# Nanobody design against a Deinococcus HigB family toxin

Target, a type II toxin-antitoxin system HigB family toxin: MGQRAAVSCRVFISSLPFMRSSHRLSRAMNVITSATLRRVQDEYPDAADALEDWHTIVRRTTFGTFADIRDTFATASWVGPDYVIFNIRGNHYRLITRVNFPYQSFFLKHFLTHADYDHWQP

Starting nanobody (VHH): QVQLVQSGGGLVQAGGSLRLSCAASVRDFRVPIMGWYRQAPGKQRELVADITNNGNTEYADSGKGRFTISRDNAKNTVYLQMNRLKPEDTAVYYCHAIVVGDDQFSAWGQGTQVTVSS

This is the structural model for those sequences.
Amino acid sequence: MGQRAAVSCRVFISSLPFMRSSHRLSRAMNVITSATLRRVQDEYPDAADALEDWHTIVRRTTFGTFADIRDTFATASWVGPDYVIFNIRGNHYRLITRVNFPYQSFFLKHFLTHADYDHWQP
Amino acid sequence: QVQLVQSGGGLVQAGGSLRLSCAASVRDFRVPIMGWYRQAPGKQRELVADITNNGNTEYADSGKGRFTISRDNAKNTVYLQMNRLKPEDTAVYYCHAIVVGDDQFSAWGQGTQVTVSS
């Protein structure tokens, strides 16, 4: 479950809590699923540390929009309608996700080499 | 490139206090997470505390209530205030940062010895 101006429509009003003391908010992103991430780390041991660092950042960070994602991950790419692509290990790999801001989730879709990404179609 | 330069540490008697500092020397990088790990002889390196650039903190149980992490984003500097120190806090303390440039990676400080005498 997610949560934040100038334009009212950017908020998917999925129960934006007022002044919360509850830390259940998990305003930071969930990764769907952790098991999938672990499988990718096992299959690509040379990317495991970079993926772990990526995971640590997203599980500790609130992103309300793609611009927020780019503020942290300057090389992240948006591919409509809701794909976000991250660099892992410099230019070696691309982590392809779908994002849902109301649910504060990244859904892991593909992990591709740079070469395979050049041919990827959403 | 990224360098983490630590200061602080040393010998202190039980019940005393120390403040550790760590400055990240960065250009064209973001540093969403900074923190402190420690490693005692014969043990694995363990998280002590970390803090996001938005000020969200996590603490290991071993230092909760005695240790306070803080950060100055303008200086990319993280601080660990350690109060009511105990002999079991004796360890090498390492500054840690997760750094984002073209991708994301961990950077580590050189380590500083903290020794708490009884």

The site combines a helical face of the target (Asp53, Trp54, Thr56, Ile57, Arg60), the stretch from Asp71 to Thr75, and a strand and loop from Asn87 to Gly90. Numbering is sequential along each chain, with no antibody scheme. None of these binders has been made or assayed, so all structures and binding effects are predictions.

## 1. D50F/I98F/D103M

The binder's Asp50 forms a salt bridge with target Arg60, Ile98 rests against the helix, and Asp103 hydrogen-bonds to the target backbone at Arg89 and Gly90. Computed against the starting design, the mutant is strongly negative for binding. It yields no reliable complex. Losing both aspartates may be costly, but the three effects cannot be separated.

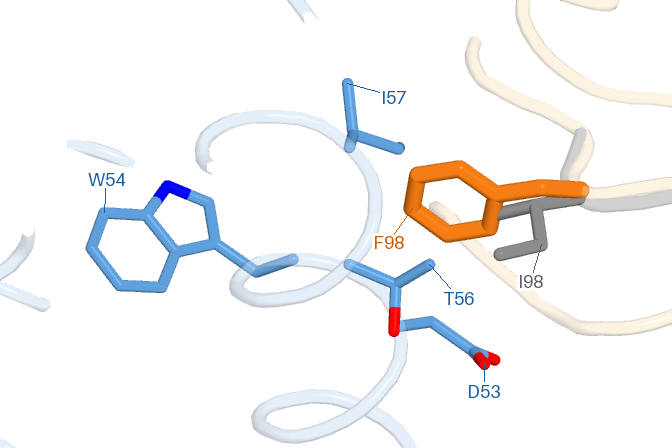
I98F overlaid on the earlier pose near target Asp53, Trp54, Thr56 and Ile57, with the old side chain gray, the new one orange and target residues blue. Only one of the repeated predictions is pictured each time, with dashes for its possible hydrogen bonds; the text counts only contacts that most of the models share.

## 2. V100L

Val100, in CDR3, sits against the target's Phe73. With leucine here, predicted binding gets much worse. The model cannot place the binder with confidence. Both side chains are hydrophobic, so shape is the likelier issue.

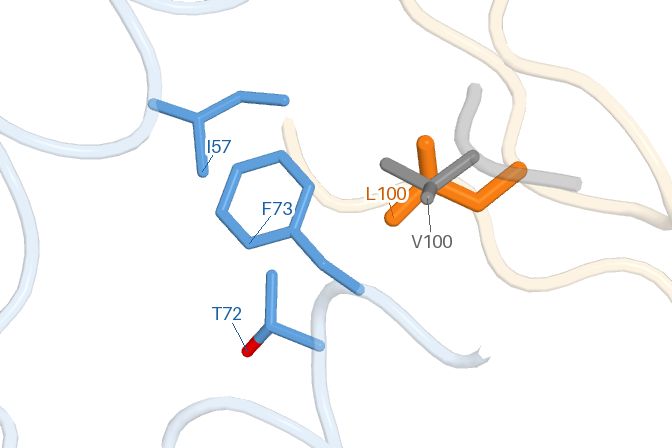
V100L beside target Ile57, Thr72 and Phe73.

## 3. S106H

The binder's Ser106 hydrogen-bonds to target Asp53 through both backbone and side chain. Predicted binding after S106H is reduced. Histidine still bonds to Asp53, but the backbone bond disappears and other CDR3 contacts loosen. The larger ring may displace the loop.

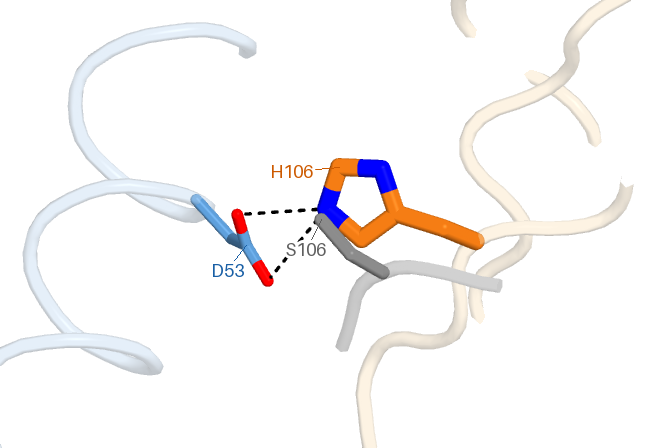
S106H beside target Asp53.

## 4. V100Q

Glutamine replaces the valine that touches target Phe73. The modelled effect on binding, judged against the working design, is a large reduction. Gln100 still reaches Phe73, while binder Asn56 loses its backbone bond to target Arg60. A flexible, polar side chain probably suits this aromatic surface poorly.

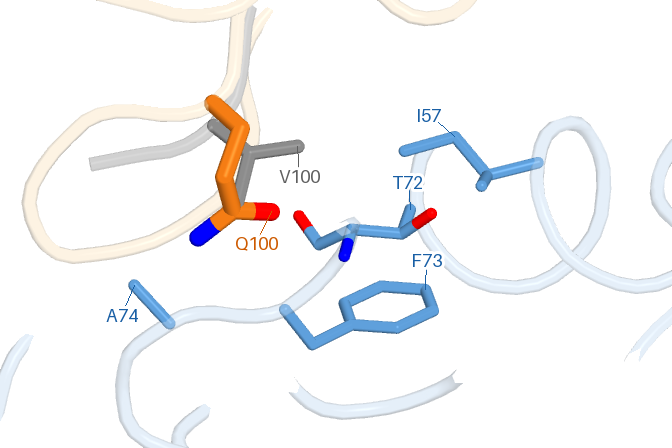
V100Q with target Ile57, Thr72, Phe73 and Ala74.

## 5. R30Y

Arg30, in CDR1, lies along target Asp71 and Thr72 and hydrogen-bonds to the Asp71 backbone. Predicted affinity for this mutant is down. Tyrosine keeps only the Thr72 contact, and binder Pro32 leaves Thr72. Arginine's reach and hydrogen-bond donors likely fit this edge better.

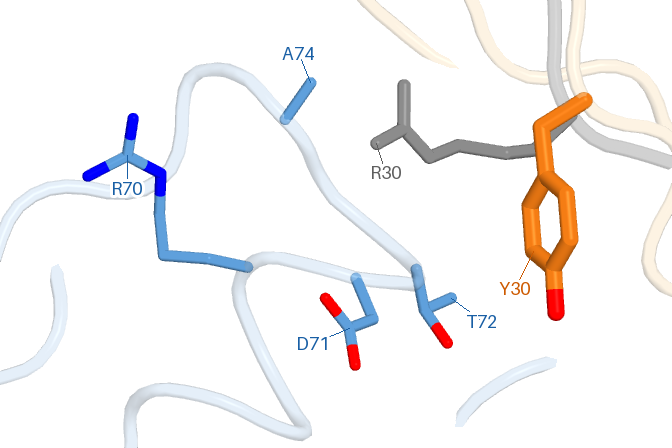
R30Y near target Arg70, Asp71, Thr72 and Ala74.

## 6. I33Q/T57W/Q104N

The binder's Ile33 covers target Thr56, Ile57 and Arg60, while its Thr57 only grazes Arg60. Gln104 nestles among target Asp53, Trp54, Ile57 and Phe73 and bonds to the Asn87 backbone. Relative to the working design, the mutant is predicted to strongly disfavor complex formation. No dependable pose emerges, and no single mutation can be blamed.

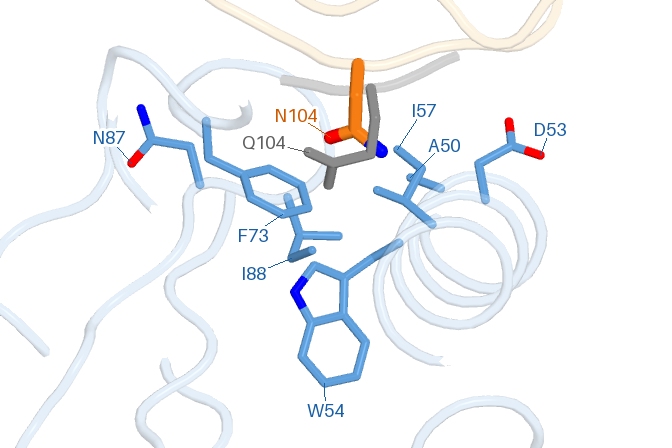
Q104N overlaid on the earlier pose, among target Asp53, Trp54, Phe73 and Asn87.

## 7. E58N

Glu58, in CDR2, forms salt bridges with target Arg59 and Arg60. The computed result is about flat for binding. Asparagine gives up both bridges and merely brushes Arg60. These charge pairs may be too exposed to contribute much. The mutation is not kept here.

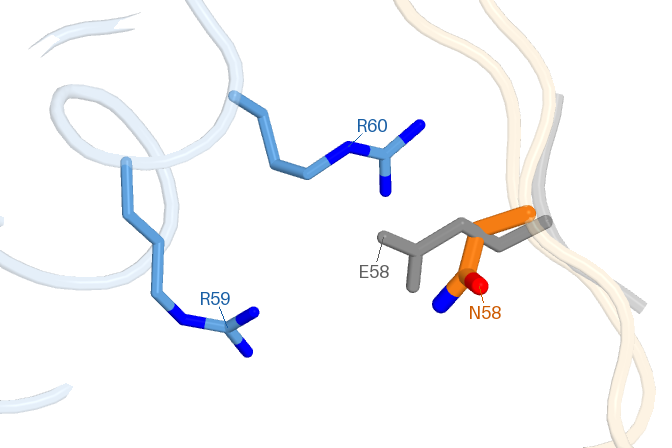
E58N beside target Arg59 and Arg60.

## 8. V100F

Phenylalanine replaces the binder's valine next to target Phe73. Predicted binding gets worse. The ring reaches target Trp54 and Ile57 too, and binder Asn53 gains hydrogen bonds, but Asp102 and Asp103 lose theirs to target Thr75 and Arg89. All three replacements are larger than valine, suggesting that this position favors a compact residue.

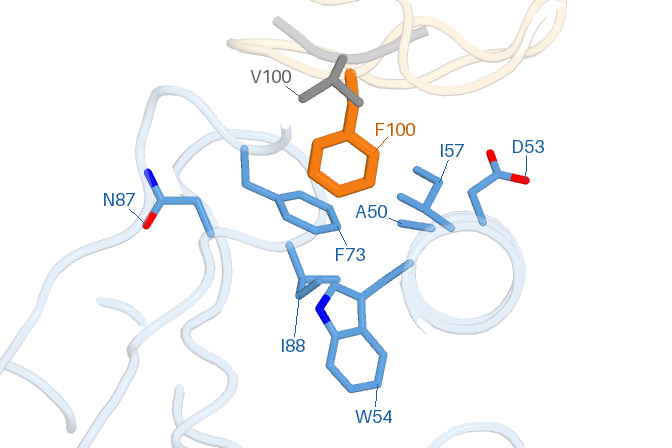
V100F among target Trp54, Ile57 and Phe73.

## 9. Q104N

This mutation shortens the binder's glutamine in the pocket lined by target Trp54, Ile57 and Phe73. Computed binding is reduced. Asparagine bonds to the target's Ala50 backbone instead of Asn87 and leaves the pocket walls, while binder Asp102 releases target Thr75. Lost hydrophobic contact is a plausible cause.

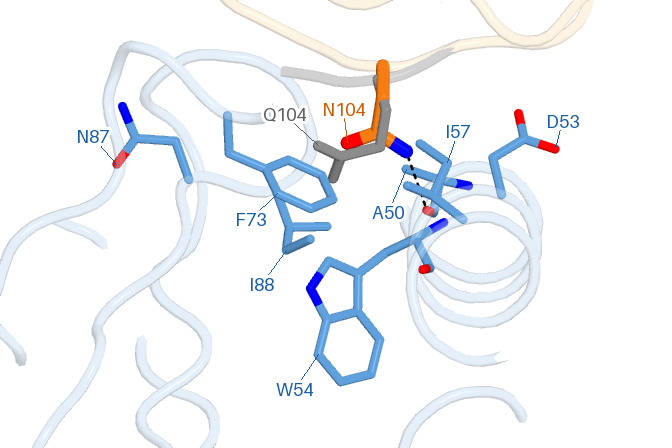
Q104N with target Ala50, Trp54, Phe73 and Asn87.

## 10. Q104E

Glutamate keeps the shape of Gln104, which touches target Asp53 and bonds to the Asn87 backbone, but adds a charge. The predicted effect on binding is a large reduction. Of that residue's contacts, only Phe73 remains. A carboxylate is probably unwelcome in a hydrophobic pocket beside Asp53.

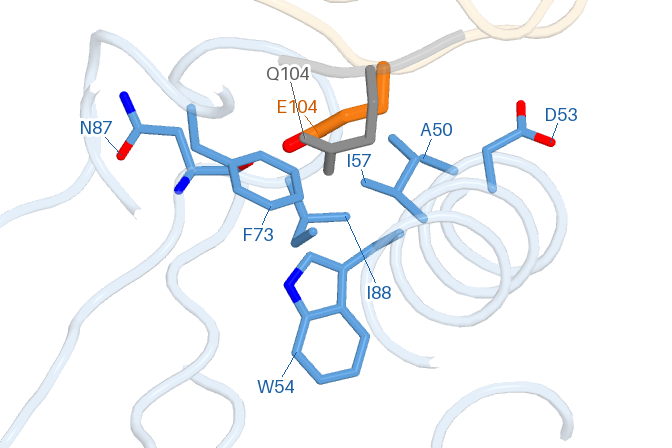
Q104E with target Asp53, Trp54, Phe73 and Asn87.

## 11. R30I/I98Y/Q104M

The binder's Arg30 bonds to target Asp71, Ile98 lies on the helix, and Gln104 occupies the Trp54 pocket. Modelled affinity goes down. The new residues keep much of the packing, but the Asp71 and Asn87 bonds vanish, along with CDR3 bonds to target Asp53, Thr75 and Arg89. Methionine's own effect remains unknown.

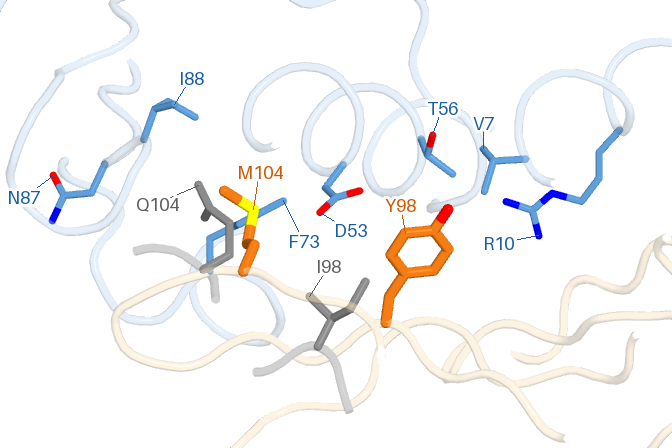
Q104M and I98Y with target Asp53, Thr56, Phe73 and Asn87.

## 12. I98F

The binder's Ile98 contacts target Asp53, Thr56 and Ile57. Relative to the working design, I98F is expected to disfavor complex formation. Phenylalanine touches the same residues, but binder Ser106 loses its side-chain bond to Asp53, and Asp102 its bond to Thr75. The extra bulk may shift CDR3.

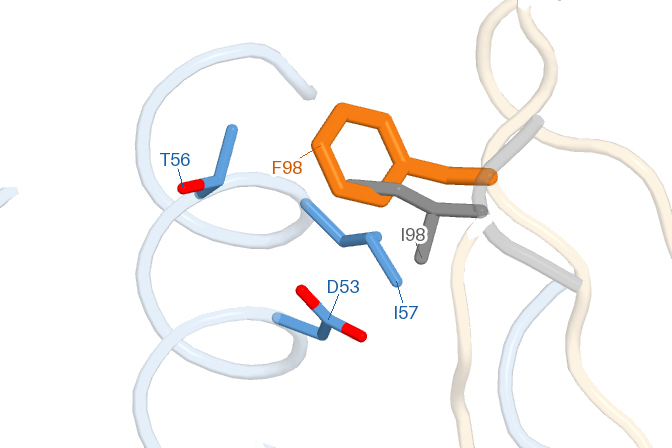
I98F against target Asp53, Thr56 and Ile57.

## 13. F105K

Phe105, in CDR3, has only marginal contact with target Asp53. Computed against the working design, F105K is positive for binding and is carried forward. Lysine is just as peripheral, and binder Ile33 loses contact with target Thr56, so contacts do not explain the gain. Longer-range attraction to Asp53 is one possibility.

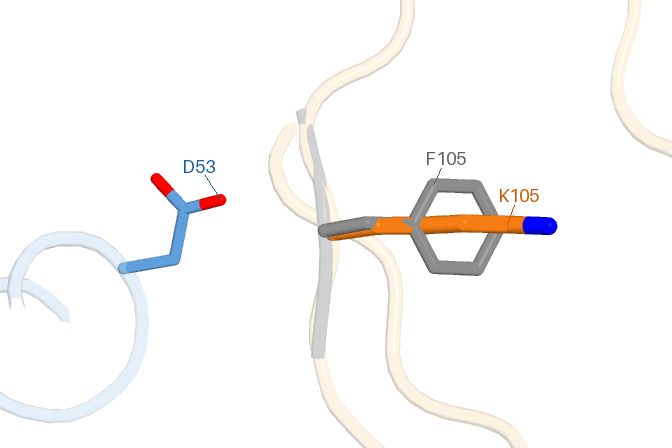
F105K near target Asp53.

## 14. I98M/D102P/Q104P

The binder's Ile98 lies on the helix, Asp102 now bonds through its backbone to target Thr75 and Asn87, and Gln104 sits in the pocket. With these mutations, predicted binding gets much worse. No trustworthy complex is found. Prolines restrict the backbone and lack an amide hydrogen, so they may distort CDR3, though neither is tested alone.

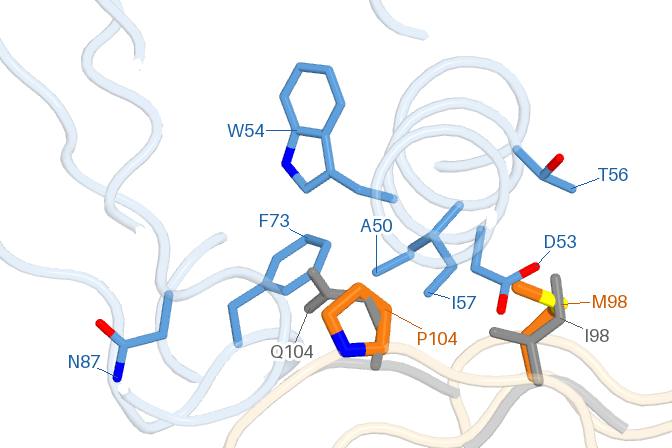
Q104P and I98M with target Asp53, Trp54, Ile57 and Phe73.

## 15. Q104I

Isoleucine replaces the glutamine that contacts target Asp53, Trp54, Ile57 and Phe73 and bonds to Asn87. Predicted binding is improved, and the mutant becomes the working design. Ile104 touches Asp53, Trp54 and Phe73. The Asn87 bond goes, as do the contacts of binder Asp102 with Thr75 and Asp103 with Gly90. Given the asparagine and glutamate results, nonpolar packing here seems to be worth more than a hydrogen bond.

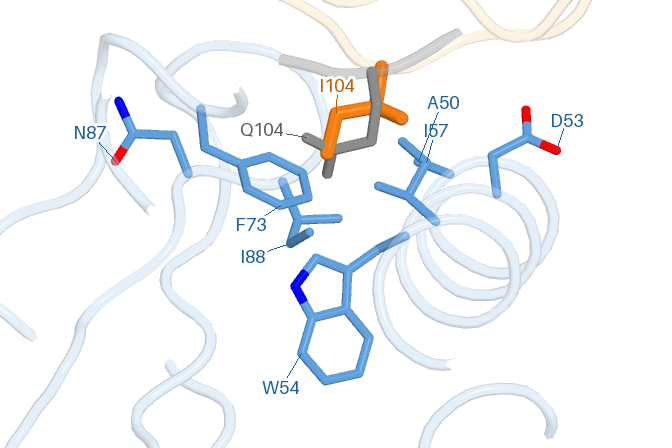
Q104I among target Asp53, Trp54, Phe73 and Asn87.

## 16. P32N/N56L/E58N

The binder's Pro32 touches target Ile57 and Thr72, Asn56 bonds through its backbone to Arg60, and Glu58 forms a salt bridge with Arg60. The modelled effect on binding is an improvement, and all three are kept. Asn32 retains only Ile57, Leu56 preserves the backbone bond, Asn58 gives up the bridge, and binder Ile33 regains target Thr56. E58N alone was neutral in an earlier background, which hints at a role for the other two, but the source of the gain is unresolved.

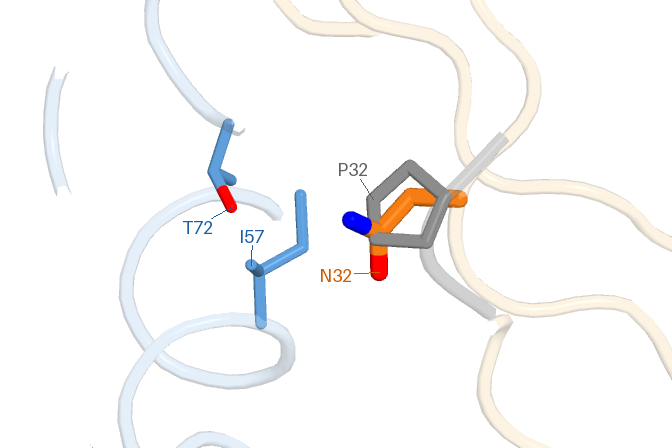
P32N beside target Ile57 and Thr72.

## The final design and what the target favors

The best design carries P32N/N56L/E58N/Q104I/F105K. It has a confidently modelled interface and is predicted to bind far better than the start.

Final sequence: QVQLVQSGGGLVQAGGSLRLSCAASVRDFRVNIMGWYRQAPGKQRELVADITNNGLTNYADSGKGRFTISRDNAKNTVYLQMNRLKPEDTAVYYCHAIVVGDDIKSAWGQGTQVTVSS

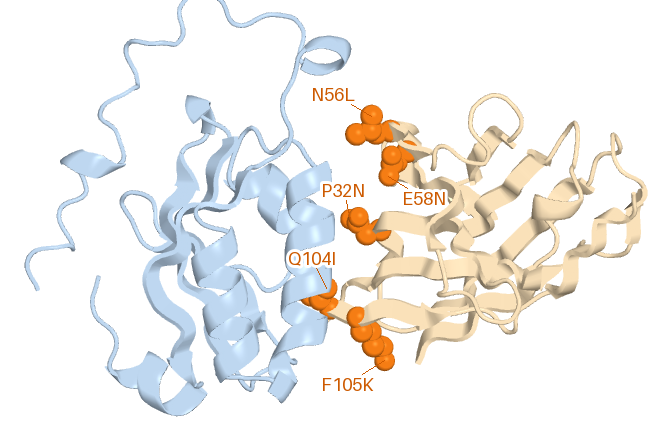
The whole final complex, with the target pale blue, the binder pale orange and side chains that differ from the start as orange spheres.

The predictions favor compact, branched hydrophobic side chains in CDR3: Ile98 on the target helix, Val100 against Phe73, and Ile104 beside Trp54 and Phe73. Around them, they favor a small hydrogen-bonding Ser106 at target Asp53, Arg30 reaching the Asp71 backbone, and lysine over phenylalanine at binder position 105.

The binder's Ile33 on the helix, Asp50 paired with target Arg60, and Asp103 against Arg89 also persist, although none is mutated alone. The Glu58 salt bridges and the bond from Asp102 to target Thr75 appear dispensable.

The predictions argue against aromatic bulk at binder positions 30, 98 and 106, larger residues at 100, and a short polar or acidic residue at 104. Prolines at 102 and 104 are suspect, on weaker evidence.